# Redesigning a minibinder against a BON domain-containing protein

The target is a BON domain-containing protein from the Rhizobium/Agrobacterium group, possibly just one domain of it.

Target sequence: MVFKLPFSGGSGFEQGNFGHRHAALKSAIASALAYAEDIDASDITVTVVETTIVLEGSVPSQNDMDRAMELAIAIAGAQVHNRLWRQAHH

Starting binder, 72 residues: QSLKQRKKDFKEMIRNVAEILKANGDEDFDFDAFERQFDKDFDEFAKKMGKKKSKAFLLFFINFIKKMLLNN

The two are predicted to dock like this:
Amino acid sequence: MVFKLPFSGGSGFEQGNFGHRHAALKSAIASALAYAEDIDASDITVTVVETTIVLEGSVPSQNDMDRAMELAIAIAGAQVHNRLWRQAHH
Amino acid sequence: QSLKQRKKDFKEMIRNVAEILKANGDEDFDFDAFERQFDKDFDEFAKKMGKKKSKAFLLFFINFIKKMLLNN
């Protein structure tokens, strides 16, 4: 990713944190999904595309999909992109 | 017993997030202060909730993480 920002960080440190914040969010979301007893997250991957958290992979039911998305959105505090599939289609 | 293991699990999750923030080179981040605050907040929350579902404790974790990410 190539970016050209006005250098606002001459006094602040906010622009340099976007990549690390999303990496931290990714770790937090992945951990929460793995811990949640009501979600089978064994085939879920959490990724970052541009500045958006994305859930990829598969889940065994619609209920697992809904719960995983709800949890990820609660942690991210923003929109999360859903790229999950239900496993029963194979 | 179950609460003790749950506290340990969430603390490890918090440490993993903190290590990523540390890799950013932000040496102003006080890991010890956040771990002490986590211990205090978790213990207070666990007193109120007792043996509630893991979902309630996940909500506690989510709120703590959001504070940690916003206040750094």

The target's site is largely helical and rich in alanine. One stretch runs from His20 to Tyr35 and leads into a loop bearing Glu37 and Asp38; another runs from Arg67 to Gly77. The binder meets them with its first and third helices.

All structures and binding outcomes here are predictions from a computed model of the interface, not measurements. Each variant is built on, and compared with, the best design so far, called the template.

## Ile62Phe

Ile62Phe, in the binder's third helix, is predicted to destabilize the complex. Isoleucine rests against target Leu71, Ala74 and Ile75. Phenylalanine keeps these and reaches Ala32, but the binder shifts and its Lys66 loses a hydrogen bond to the target's Ala74 backbone. The ring may be too bulky here.

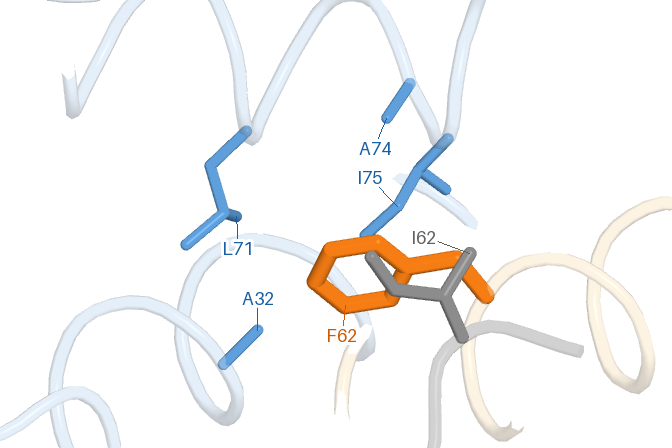
Ile62Phe, with the old side chain in gray, the new one in orange, and target Ala32, Leu71, Ala74 and Ile75 in blue. Throughout, dashed lines are the polar contacts of just the one model drawn; only those that persist from model to model count as bonds in the text.

## Leu70Trp

Leu70Trp, at the end of the third helix, leaves predicted affinity about the same. Leucine only grazes target Arg21, whereas tryptophan lies against it, with no evident benefit. The template keeps leucine.

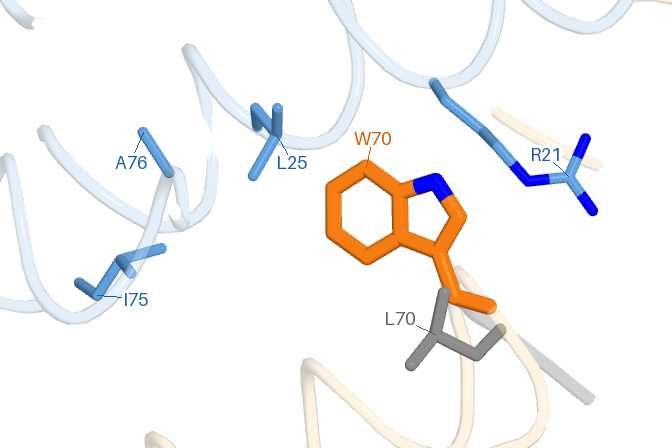
Leu70Trp beside target Arg21, Leu25, Ile75 and Ala76.

## Phe10Val

With Phe10Val, in the first helix, the modelled interaction gets much weaker. Phenylalanine leans on target Tyr35, and valine is probably too short to replace that aromatic contact. The variant cannot be placed reliably on the target, so its contacts are unknown.

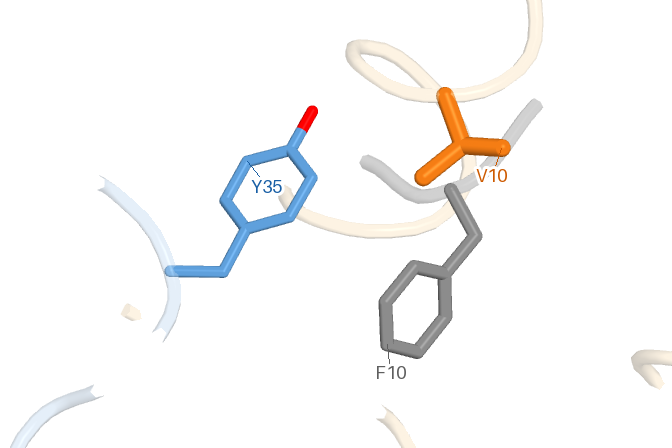
Phe10Val with target Tyr35.

## Leu70Ala

Leu70Ala is predicted to boost binding and joins the template. Like leucine, alanine hardly meets target Arg21, and elsewhere binder Asp9 loses its packing against target Tyr35. The contacts do not explain the gain.

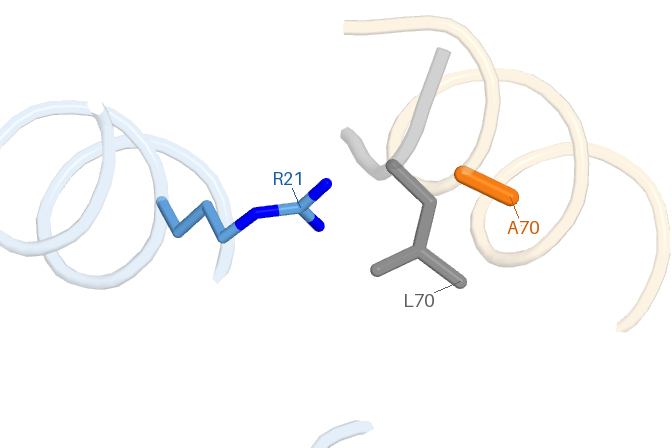
Leu70Ala near target Arg21.

## Met13Ile

Predicted affinity is lower with Met13Ile, in the first helix. Methionine spans target Ser31 and Tyr35, while the shorter, branched isoleucine reaches only Ser31. Among other changes, binder Arg6 loses its hydrogen bond to that tyrosine, suggesting a cost to leaving it less covered.

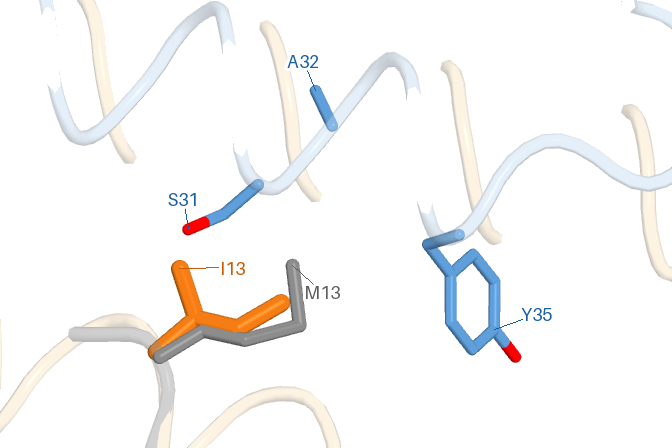
Met13Ile facing target Ser31, Ala32 and Tyr35.

## Lys66Arg

Lys66Arg, in the third helix, is predicted to stabilize the complex and is carried forward. Lysine donates a hydrogen bond to the backbone of target Ala74; arginine keeps the positive charge but only brushes the stretch from Ala74 to Gly77. Such light contacts leave the improvement unexplained.

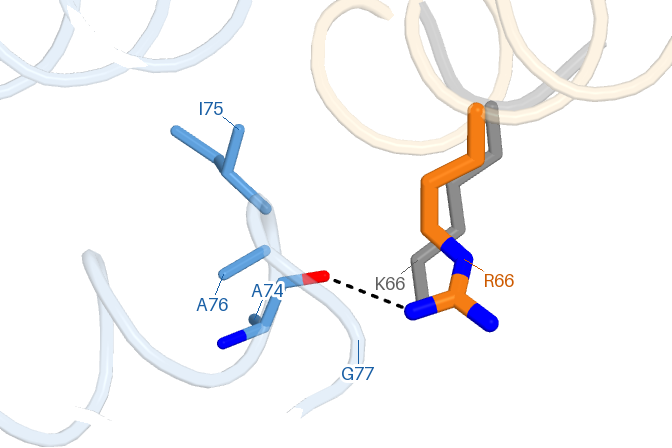
Lys66Arg near target Ala74 to Gly77, with the old binder laid onto the new pose.

## Met13Ile + Ile20Val + Lys55Arg

Met13Ile + Ile20Val + Lys55Arg scores far below the template. In the first helix, Ile13 again misses target Tyr35, while Val20 retains isoleucine's contacts with target Ala23 and Ala24. In the third, Arg55 just reaches target Glu70, where lysine has no steady partner. The binder shifts, and its Leu58 and Phe61 lose packing, though no single substitution can be blamed.

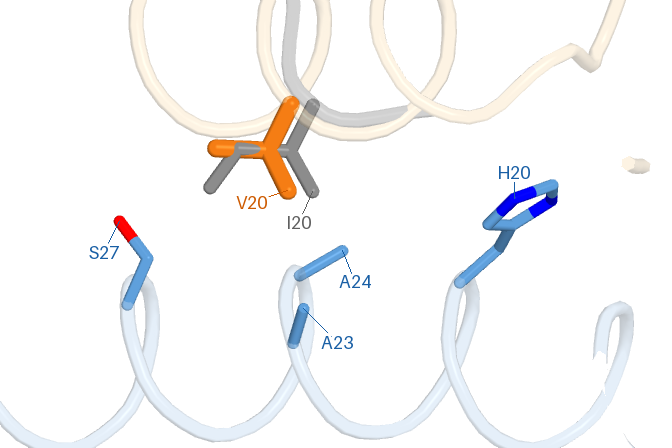
Ile20Val with target His20, Ala23, Ala24 and Ser27.

## Phe61Arg + Ile62Pro + Met68Tyr

Phe61Arg + Ile62Pro + Met68Tyr, all in the third helix, is predicted to diminish binding sharply. In the template, Phe61 covers target Ala28 and Ala32, Ile62 sits on the patch around target Ile75, and Met68 has no lasting contact. No dependable arrangement emerges for the variant. A charge on a nonpolar surface and a helix-breaking proline are both plausible causes.

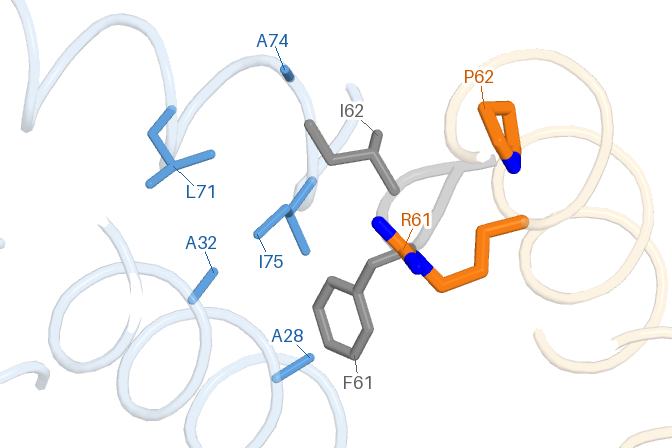
Phe61Arg and Ile62Pro laid onto the earlier design's pose, with target Ala28, Ala32, Leu71, Ala74 and Ile75.

## Ala23Asp + Phe61Tyr + Ile62Leu

Predicted affinity is far lower for Ala23Asp + Phe61Tyr + Ile62Leu. Binder position 23, in the first helix, gives up a faint contact with target His20. Tyr61 keeps target Ala32 but loses Ala28, and Leu62 keeps target Leu71 and Ile75 but loses Ala74. A poorer fit over these alanines may contribute, but the effects cannot be separated.

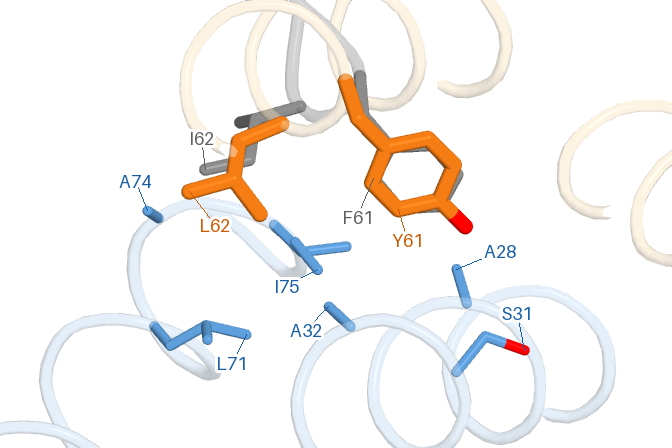
Ile62Leu and Phe61Tyr with target Ala28, Ala32, Leu71, Ala74 and Ile75.

## Asp26Ala

The modelled interaction gets weaker with Asp26Ala, in the loop after the first helix. Neither side chain holds a steady target contact, yet binder Phe61 comes away from target Ala28 and Ala32, and binder Leu58 trades target Tyr35 for Leu71. The effect may be indirect, through how the loop positions the helices.

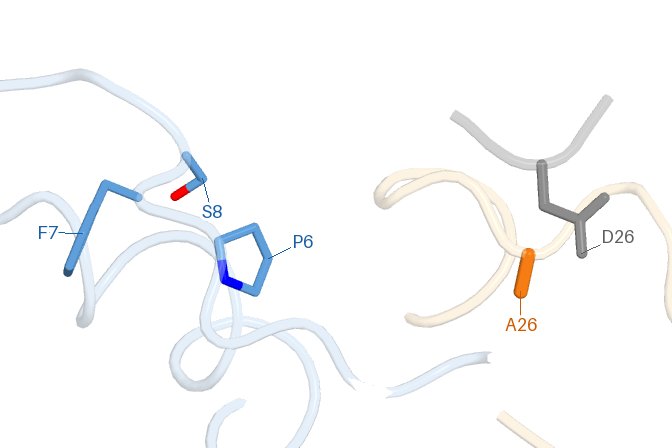
Asp26Ala with target Pro6, Phe7 and Ser8.

## Met13Ile on the Arg66 template

With Arg66 now present, Met13Ile is predicted to destabilize the complex greatly. Once more, isoleucine keeps target Ser31 and loses Tyr35. Binder Val17 also leaves target Ala24, and binder Leu58 leaves target Ala32 and Tyr35, so the disturbance appears to spread across both contacting helices.

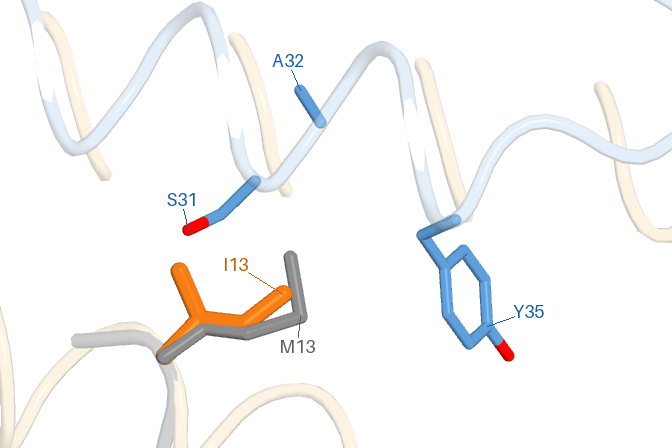
Met13Ile beside target Ser31, Ala32 and Tyr35.

## Lys55Arg

Lys55Arg alone scores about level with the template and is not retained. Where lysine has no regular partner, arginine forms a salt bridge with target Asp38. The attraction of this charge pair may only just repay the cost of displacing water.

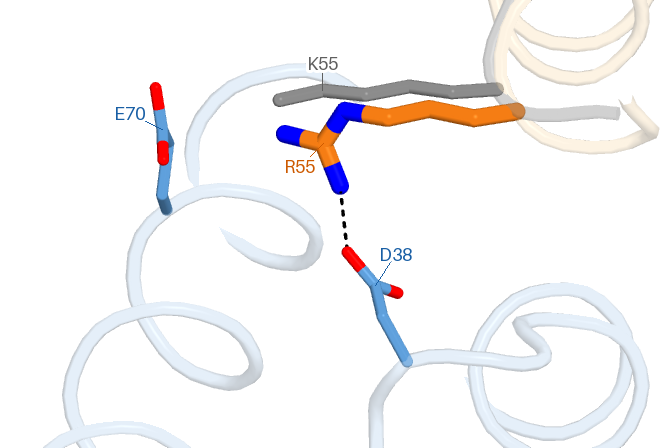
Lys55Arg with target Asp38 and Glu70.

## Met13Ile + Lys55Arg + Ile62Ala

Met13Ile + Lys55Arg + Ile62Ala is predicted to boost binding, and all three substitutions enter the template. Ile13 touches only target Ser31, and Ala62 keeps target Ala74 and Ile75 while releasing Leu71. The binder shifts, and its Arg55 now forms salt bridges with target Asp38 and Glu70 and lies along Arg67. Some contacts elsewhere are lost, but binder Asp9 gains a hydrogen bond to target Tyr35, and binder Leu59 meets target Glu70.

The smaller residue at 62 may allow a position that suits Arg55 and accommodates Ile13. Ile62Ala is never tried alone, however, so the credit belongs to the combination.

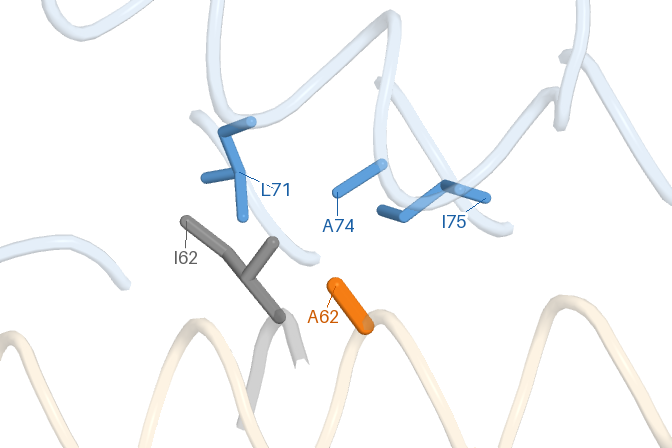
Ile62Ala against target Leu71, Ala74 and Ile75.

## Arg55Asp

Arg55Asp is predicted to diminish binding. The salt bridges to target Asp38 and Glu70 disappear, aspartate merely skims Asp38 and Arg67, and binder Leu59 loses its contact with target Glu70. A short, negative side chain probably suits this acidic neighbourhood poorly.

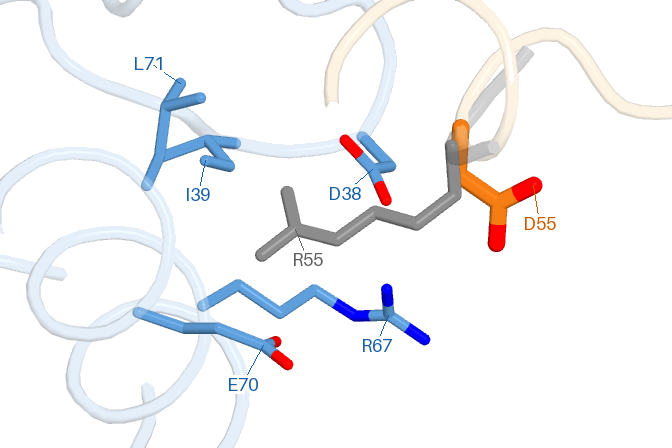
Arg55Asp among target Asp38, Ile39, Arg67, Glu70 and Leu71.

## Leu21Met

Predicted affinity is higher with Leu21Met, in the first helix, and this variant becomes the template. Leucine contacts target Arg21 and Ala24; methionine keeps only Arg21. Meanwhile, binder Leu69 takes up target Ala24, and binder Ile65 reaches target Ile75. The flexible, unbranched methionine may give the third helix room to settle.

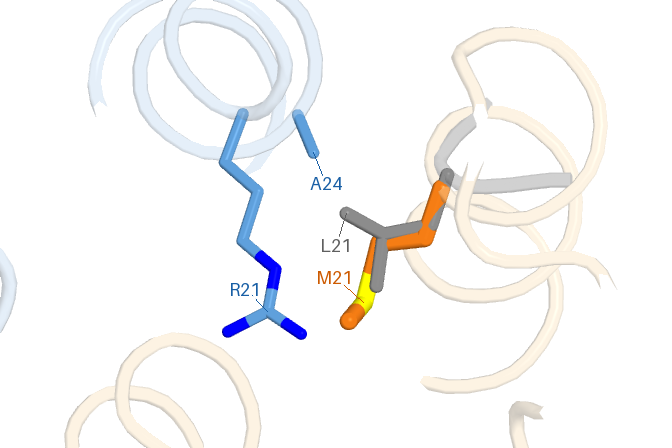
Leu21Met with target Arg21 and Ala24.

## Ser54Thr

Ser54Thr, in the third helix, scores far below the template. Serine lightly touches target Glu37, while threonine has no consistent contact. Although binder Asn24 gains packing on target His20, binder Asp9, Met21 and Arg55 lose interactions with target Tyr35, Arg21 and Asp38, respectively. Threonine's branching close to the backbone may disturb how the helix sits.

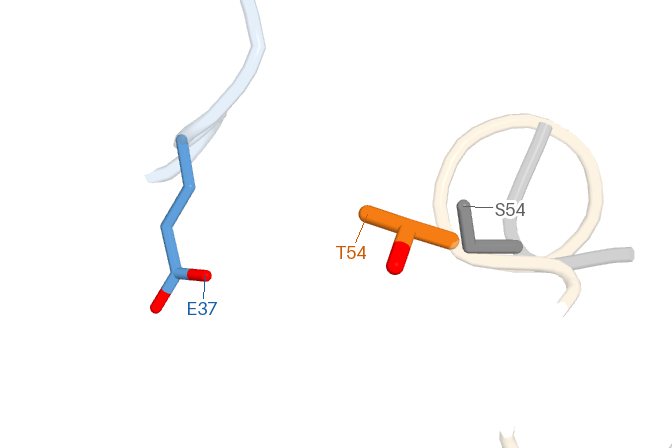
Ser54Thr near target Glu37.

## Lys40Arg

Lys40Arg, in the second helix, leaves the modelled interaction essentially unchanged and is not adopted. Neither residue engages the target steadily, and both carry the same charge.

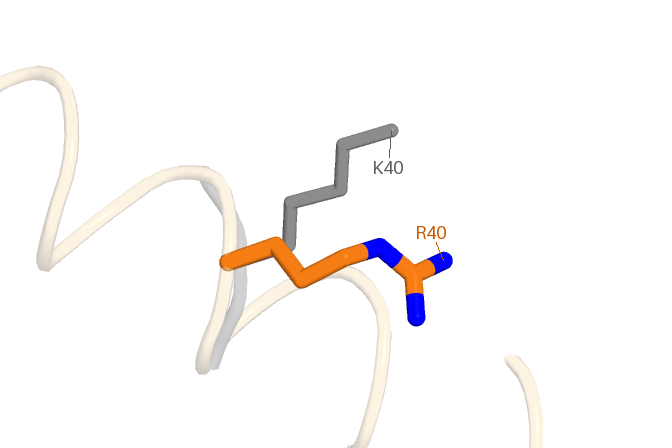
Lys40Arg, with no target residue close enough to be drawn.

## The resulting design

The best design carries Met13Ile + Leu21Met + Lys55Arg + Ile62Ala + Lys66Arg + Leu70Ala. Its predicted affinity is far higher than the starting binder's, and its interface is modelled with confidence.

Final sequence: QSLKQRKKDFKEIIRNVAEIMKANGDEDFDFDAFERQFDKDFDEFAKKMGKKKSRAFLLFFANFIRKMLANN

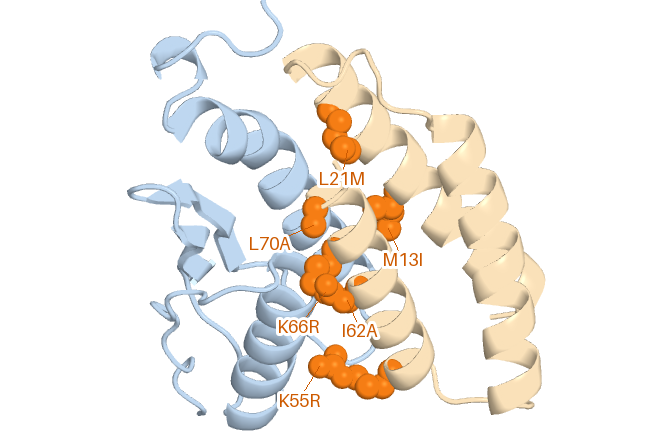
The whole final complex, with the target in pale blue, the binder in pale orange and side chains that differ from the start as orange spheres.

## What this target wants from a binder

On the binder's first helix, the predictions favor an aromatic Phe10 against target Tyr35, with Asp9 adding a hydrogen bond. Nonpolar side chains at 13, 17, 20 and 21 follow the target helix from Ser31 back to Arg21. Methionine is preferred to leucine at 21, and isoleucine at 13 comes out ahead only alongside Arg55 and Ala62.

On the third helix, they favor a long, positive side chain at 55, between target Asp38 and Glu70, in that same combination with a small residue at 62. Binder Leu58, Leu59, Ile65 and Leu69 supply nonpolar packing, while arginine is preferred at 66 and alanine at 70.

The predictions argue against valine at 10, aspartate at 55, phenylalanine at 62, and arginine at 61 combined with proline at 62. They also favor keeping Ser54, despite its slight contact, and Asp26, which in the final design reaches target His20 and Arg21.